# An antibody Fv against a bacterial ChaN domain-containing protein

The starting design is an antibody Fv that sits across helices and loops of a bacterial haem-binding uptake Tiki superfamily ChaN domain-containing protein, mainly through its heavy chain. All structures and binding outcomes are computed, not measured.

Target: MHLITTPIPLSFVTENANCTNPDGKSLCKAVVDVDRKIMVIGGSMHVDEEEMLLDEESEQNNLWGVNLYPDQFGTSDFVEFDSMINLRPNLGNRSRSVENVETQKQILSIVSSLVHA

Starting design: VH: EVQLVESGGGLVQPGGSLRLSCAASGFSISKYLMHWVRQAPGKGLEWVGAIFLYYDFTNYADSVKGRFTISADTSKNTAYLQMNSLRAEDTAVYYCARSEPDSPSGYLDYWGQGTLVTVSS VL: DIQMTQSPSSLSASVGDRVTITCRASQVTSKNLAWYQQKPGKAPKLLIYAISLLHSGVPSRFSGSGSGTDFTLTISSLQPEDFATYYCQQEDGIEATFGQGTKVEIK

Modelled complex:
Amino acid sequence: MHLITTPIPLSFVTENANCTNPDGKSLCKAVVDVDRKIMVIGGSMHVDEEEMLLDEESEQNNLWGVNLYPDQFGTSDFVEFDSMINLRPNLGNRSRSVENVETQKQILSIVSSLVHA
Amino acid sequence: EVQLVESGGGLVQPGGSLRLSCAASGFSISKYLMHWVRQAPGKGLEWVGAIFLYYDFTNYADSVKGRFTISADTSKNTAYLQMNSLRAEDTAVYYCARSEPDSPSGYLDYWGQGTLVTVSS
Amino acid sequence: DIQMTQSPSSLSASVGDRVTITCRASQVTSKNLAWYQQKPGKAPKLLIYAISLLHSGVPSRFSGSGSGTDFTLTISSLQPEDFATYYCQQEDGIEATFGQGTKVEIK
Repeated sequence: MHLITTPIPLSFVTENANCTNPDGKSLCKAVVDVDRKIMVIGGSMHVDEEEMLLDEESEQNNLWGVNLYPDQFGTSDFVEFDSMINLRPNLGNRSRSVENVETQKQILSIVSSLVHA
Repeated sequence: EVQLVESGGGLVQPGGSLRLSCAASGFSISKYLMHWVRQAPGKGLEWVGAIFLYYDFTNYADSVKGRFTISADTSKNTAYLQMNSLRAEDTAVYYCARSEPDSPSGYLDYWGQGTLVTVSS
Repeated sequence: DIQMTQSPSSLSASVGDRVTITCRASQVTSKNLAWYQQKPGKAPKLLIYAISLLHSGVPSRFSGSGSGTDFTLTISSLQPEDFATYYCQQEDGIEATFGQGTKVEIK
């Protein structure tokens, strides 16, 4: 697992794409802090990545789980909003997705700023 | 080895209360969704509710909302179903099951053997 | 709310038969459709998740398929241990919604 506070190359995301979905596509799990504009990548579970951010003094309400597909970089399929940690009834989010469009935009902006080709 | 063991079932009168336990081993319940699913005699499976303990999030089927409460004790690695204001239609075998926390998700990969609750006057 | 309807409700088959069970959702659903096997007096067991993926230890004679609202469980060559009731299930938020079940009986 890696705490990402400054931009990284796409090749680093590829090296940390340790998970495989049932379709055989490699993915890198990430948890994004939308306030601090940082993320943790490369964990086996989003809950473990979230715990690392909480230990680094992130606020839980700012933390959202995504899956990064390095082979889809530059497309709308690069970031998938799918994680159990997104079930946040106190924030009005009642699915594994990120239901608030403004929160989705914040996440996409942060990931775009932290990952370069 | 993942195991789930339910206990606490029995005979109870209508309007009564009962608390079921689901003792887990081989994994930490704090990182999984824990579900309760029931099956009335000769009937199909009916989801009752779930807890995601990591966020202390609970949700319930409409048929039990306001009467049943799901909780957990991480120190005992055990989930609970508190059943109040029991009715005859609550008679069922009650299973606990877990849900995978990450994609792909939405399926119940391990189940307990169930505990019978009979609500009868 | 999403409802799951299985067909048939029951069927009779012989060892070696190809068996097909269908499941229809009332709305277009997520891709997290699962199938369970339940034998009398036992808890359900996961067979298939994510429409078509076999759970660990499940024999390759089981397969799942489908998309949209229509899903199928197939047993390519029925074995004596496969006489059971089968349930489809999908997730809506955190809620698990089950079909009514299909009983597979010996002919």

Numbering is sequential along each chain. Heavy-chain L33, F52 and P101 gather around target M84, while heavy-chain K31 and Y54 meet the helix bearing target V47, D48, E50 and E51. Heavy-chain D102 pairs with target K29.

## The heavy-chain loops and the surface around target L87

The first variant is heavy-chain Y55L+E100D+P104K. Originally, Y55 hydrogen-bonds to target E50, R88 and the I85 backbone, E100 grazes target R96, and P104 rests on target P22. Compared with the starting design, the mutations produce tighter predicted binding and are kept. L55 lies against target I85 and L87, while K104 forms salt bridges with target E80 and D82 and a hydrogen bond to Y69. These gains plausibly outweigh the lost hydrogen bonds, although no mutation is tested alone.

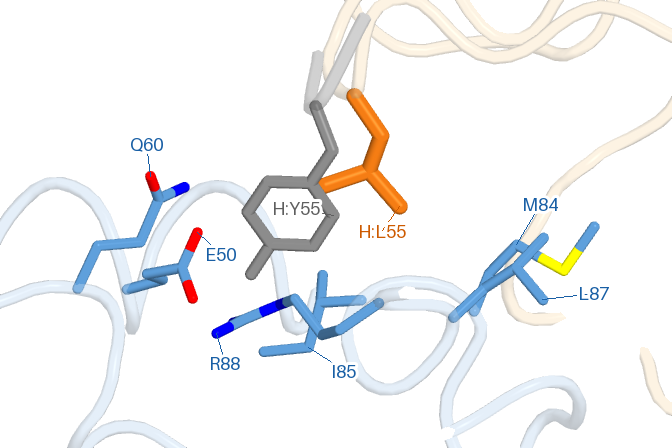
Heavy-chain Y55L near target E50, I85, L87 and R88, with the old side chain gray, the new one orange and target residues blue. Here and below, any dashes link polar atoms that lie close in one sampled model; the description keeps to bonds found in a majority of the models.

Heavy-chain K31N+P101M replaces a lysine paired with target D48 and E51 and a proline touching target M45 and M84. This variant is predicted to underperform the best design so far by a wide margin. It has no reliable modelled placement, so lost charge pairing and altered loop shape are only possible explanations.

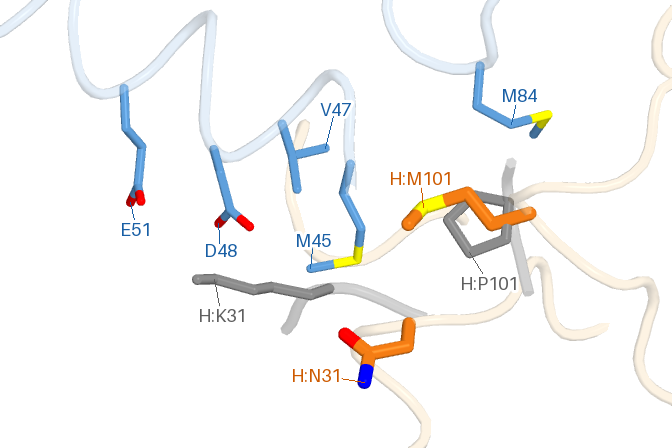
Heavy-chain K31N+P101M with target M45, D48, E51 and M84.

Heavy-chain F57L comes with light-chain G93V. F57 contacts target L87 and P89, whereas G93 has no stable partner. Once both are made, the binder is expected to grip far more tightly, and it becomes the best design so far. L57 keeps both contacts, and V93 reaches target L87, suggesting better nonpolar coverage of this patch.

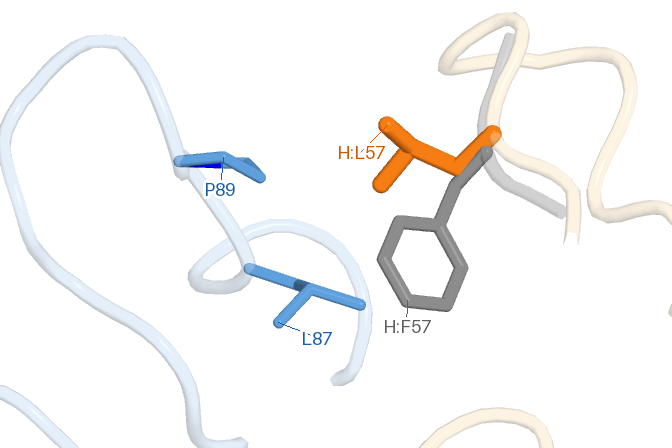
Heavy-chain F57L beside target L87 and P89.

## The acidic helix and target M84

Heavy-chain K31N+Y54V with light-chain V93D alters the lysine's salt bridges, the tyrosine's hydrogen bond to target E50 and the valine's contact with target L87. Against the best design so far, it produces much looser predicted binding. No dependable pose emerges, but weaker pairing with the acidic helix and a charge beside leucine could both be costly.

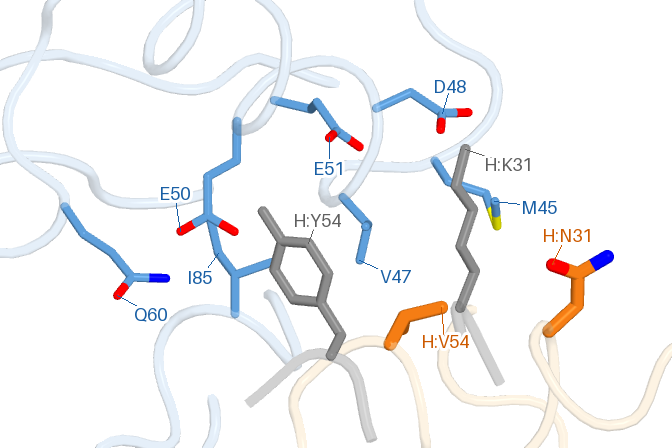
Heavy-chain K31N+Y54V with target V47, D48, E50 and E51.

Heavy-chain L33V+L55I+P101Y changes two neighbours of target M84 and the leucine on target I85 and L87. The variant falls far short of the best design so far in predicted binding. Its placement is uncertain, though tyrosine may be too bulky for the proline's site.

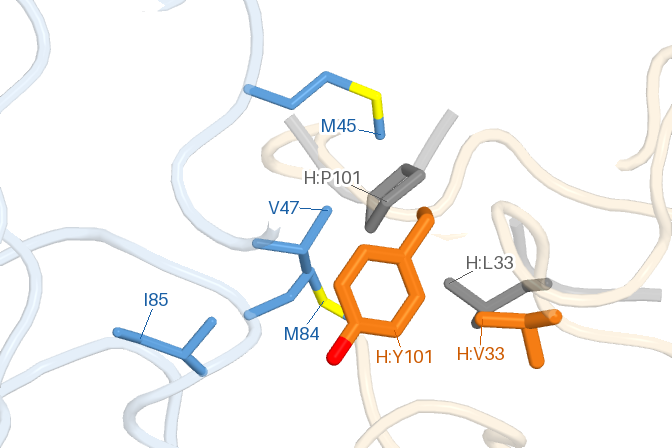
Heavy-chain L33V+P101Y near target M45 and M84.

In heavy-chain F52M+Y54G+P101D, the outgoing F52 and P101 touch target M84, and Y54 lies along target V47, E50 and E51. With these mutations, the expected grip is far looser than that of the best design so far. The complex cannot be modelled confidently; removing two aromatic rings and putting a charge near methionines may undermine packing.

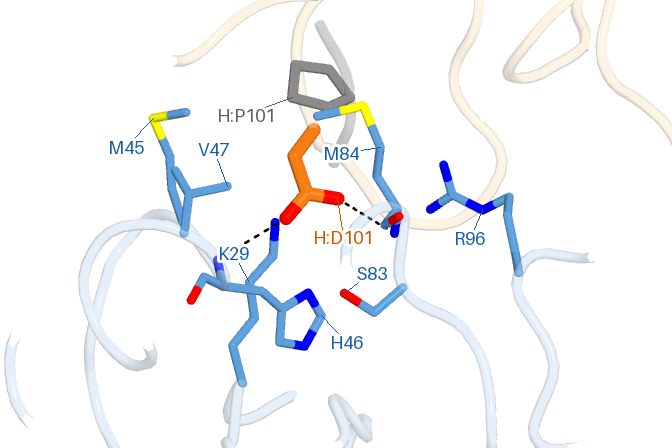
Heavy-chain P101D among target M45, M84 and R96.

Heavy-chain K31L+Y54W with light-chain V93I replaces the lysine paired with target D48 and E51, the tyrosine at target E50 and the valine at target L87. Computed binding is much looser than for the best design so far. W54 still hydrogen-bonds to target E50 and I93 still touches target L87, but L31 offers only nonpolar contact with target M45 and V47. The missing salt bridges are a likely contributor.

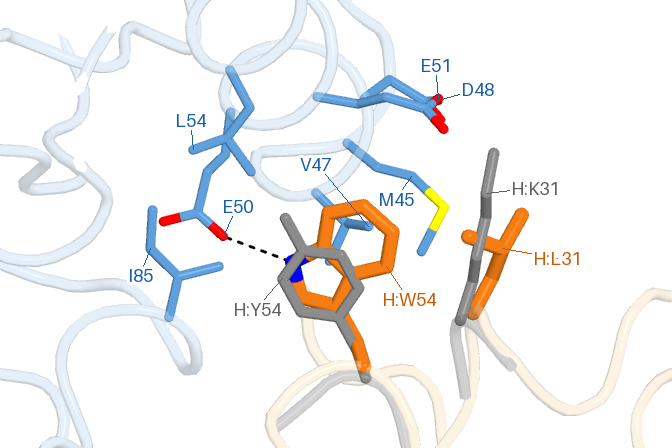
Heavy-chain K31L+Y54W against target V47, D48, E50 and E51.

Heavy-chain F52W+Y54A with light-chain V93L changes residues that meet target M84, the acidic helix and target L87, respectively. This binder is predicted to underperform the best design so far greatly. Without a trustworthy pose, crowding by tryptophan and a gap left by alanine remain conjectures.

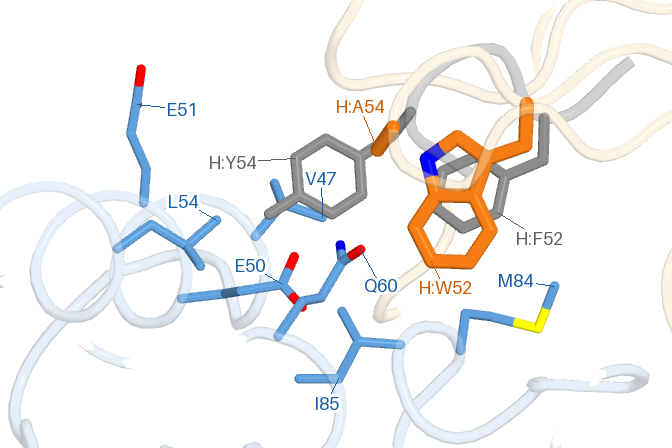
Heavy-chain F52W+Y54A with target V47, E50 and M84.

## Target K29 and the segment around I85

Heavy-chain L55M+D102S replaces the leucine on target I85 and L87 and the aspartate that pairs with target K29 and hydrogen-bonds to H46. Once mutated, the binder is expected to hold more loosely than the best design so far. M55 touches target I85 and R88. S102 reaches target K29 through its own backbone but loses the salt bridge and the bonds to target H46, which may explain the decline.

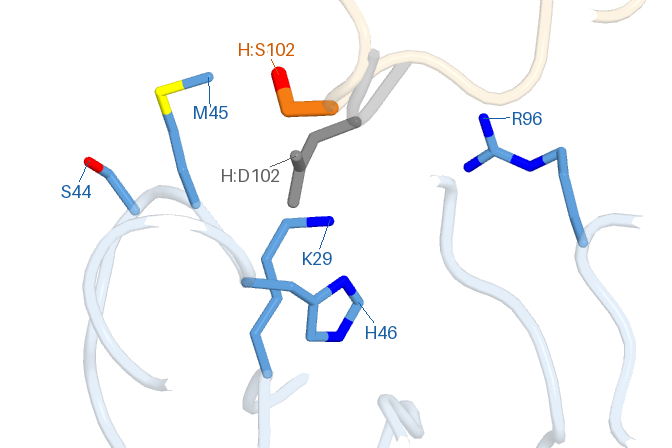
Heavy-chain D102S beside target K29, M45 and H46.

Heavy-chain F52Y+L55N alters the ring on target M84 and that same leucine. Predicted binding is about equivalent to that of the best design so far, which stays unchanged. Y52 retains target M84, and N55 hydrogen-bonds to the backbone of target I85 and L87, perhaps compensating for lost packing.

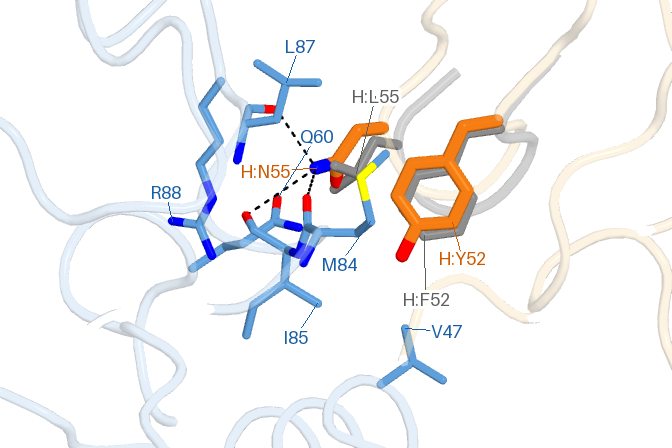
Heavy-chain F52Y+L55N with target M84, I85 and L87.

Heavy-chain Y54I+D102S removes the tyrosine bonded to target E50 and the aspartate paired with target K29. The variant trails the best design so far by a large margin in predicted affinity. Its contacts cannot be assigned reliably, but neither replacement can be expected to reproduce those polar interactions.

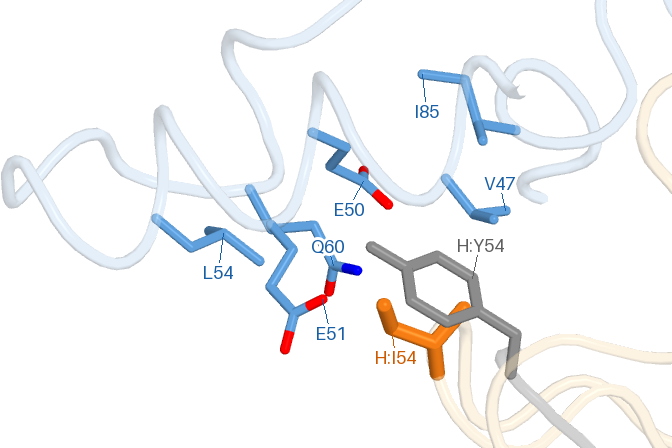
Heavy-chain Y54I near target V47, E50 and E51.

Heavy-chain Y54G+L55A trims the side chains covering the acidic helix and target I85 and L87. The modelled grip becomes far looser than that of the best design so far. The G54 backbone hydrogen-bonds to target Q60 and A55 retains target I85, apparently too little to replace the lost packing and the bond to target E50.

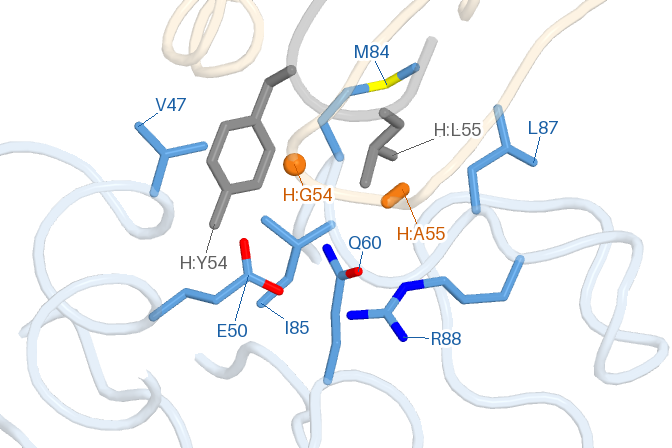
Heavy-chain Y54G+L55A with target E50, Q60, I85 and L87.

## The rim of the interface

Heavy-chain S30R is paired with light-chain L53N. The serine has no lasting target contact, and the leucine rests on target P22. Compared with the best design so far, the pair produces tighter predicted binding and is carried forward. R30 takes over the salt bridge to target E51 from heavy-chain K31, and N53 hydrogen-bonds to the target P22 backbone. Either new interaction could account for the gain.

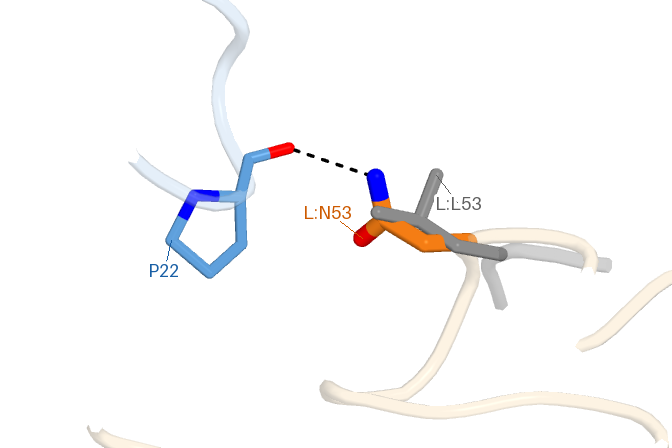
Light-chain L53N beside target P22.

Heavy-chain S99A and light-chain A96T change residues with no persistent target contact. The variant roughly matches the best design so far in predicted binding and is not kept. Neither new residue engages the target steadily, consistent with the neutral result.

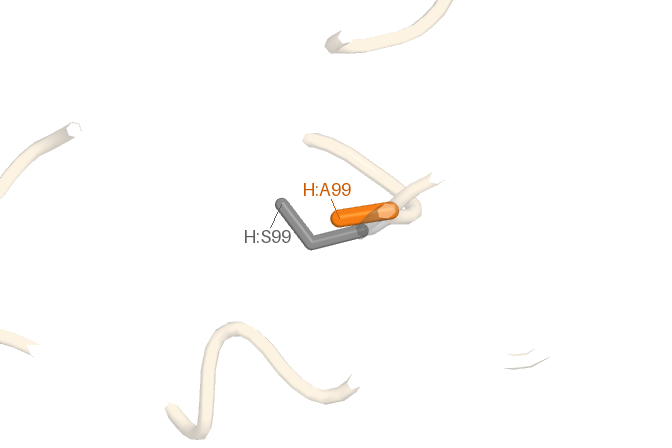
Heavy-chain S99A, with no target residue close enough to draw.

Heavy-chain L53A+S103Q replaces a leucine without a stable target partner and a serine that only brushes target R96. Once these are made, the binder is expected to grip more tightly than the best design so far, and both are kept. A53 and Q103 engage the target no more than their predecessors, so the contacts do not explain the improvement.

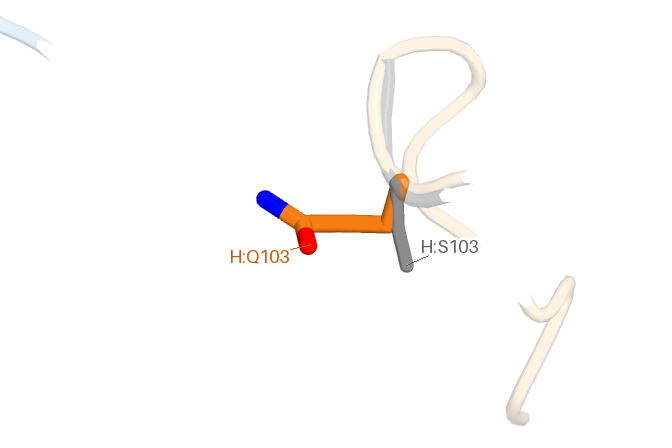
Heavy-chain S103Q, with no target residue near enough to appear.

## The interface as a whole

The best design overall carries heavy-chain S30R+L53A+Y55L+F57L+E100D+S103Q+P104K and light-chain L53N+G93V. Its interface is modelled with confidence, and its predicted binding is far stronger than that of the starting design.

Final design: VH: EVQLVESGGGLVQPGGSLRLSCAASGFSIRKYLMHWVRQAPGKGLEWVGAIFAYLDLTNYADSVKGRFTISADTSKNTAYLQMNSLRAEDTAVYYCARSDPDQKSGYLDYWGQGTLVTVSS VL: DIQMTQSPSSLSASVGDRVTITCRASQVTSKNLAWYQQKPGKAPKLLIYAISNLHSGVPSRFSGSGSGTDFTLTISSLQPEDFATYYCQQEDVIEATFGQGTKVEIK

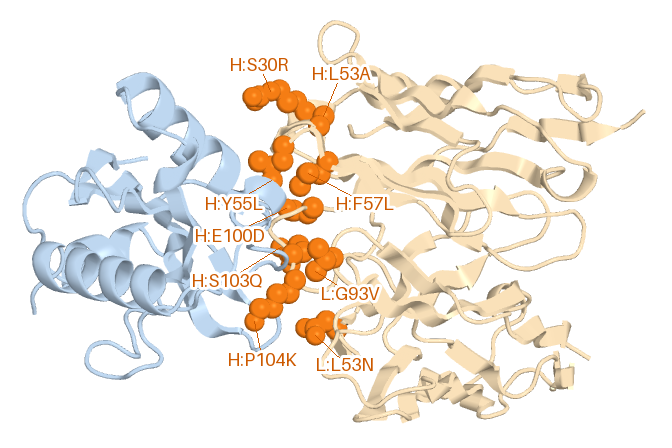
The whole final complex, with the target pale blue, the binder pale orange and side chains that differ from the start as orange spheres.

The predictions favor charge complementarity around a nonpolar centre, although every mutation is assessed alongside others. Basic residues at heavy-chain 30, 31 and 104 face target E51, D48 and E80. Heavy-chain D102 serves target K29 and H46, and heavy-chain Y54 supplies both a ring and a hydroxyl to the acidic helix. Target M84 is covered by heavy-chain L33, P101 and phenylalanine or tyrosine at 52. Target I85, L87 and P89 suit moderate aliphatic side chains at heavy-chain 55 and 57 and light-chain 93, though N55 is tolerated alongside Y52.

The predictions argue against removing the charges of heavy-chain K31 or D102 and against replacing heavy-chain Y54 or P101. Every variant that does so is computed to bind more weakly.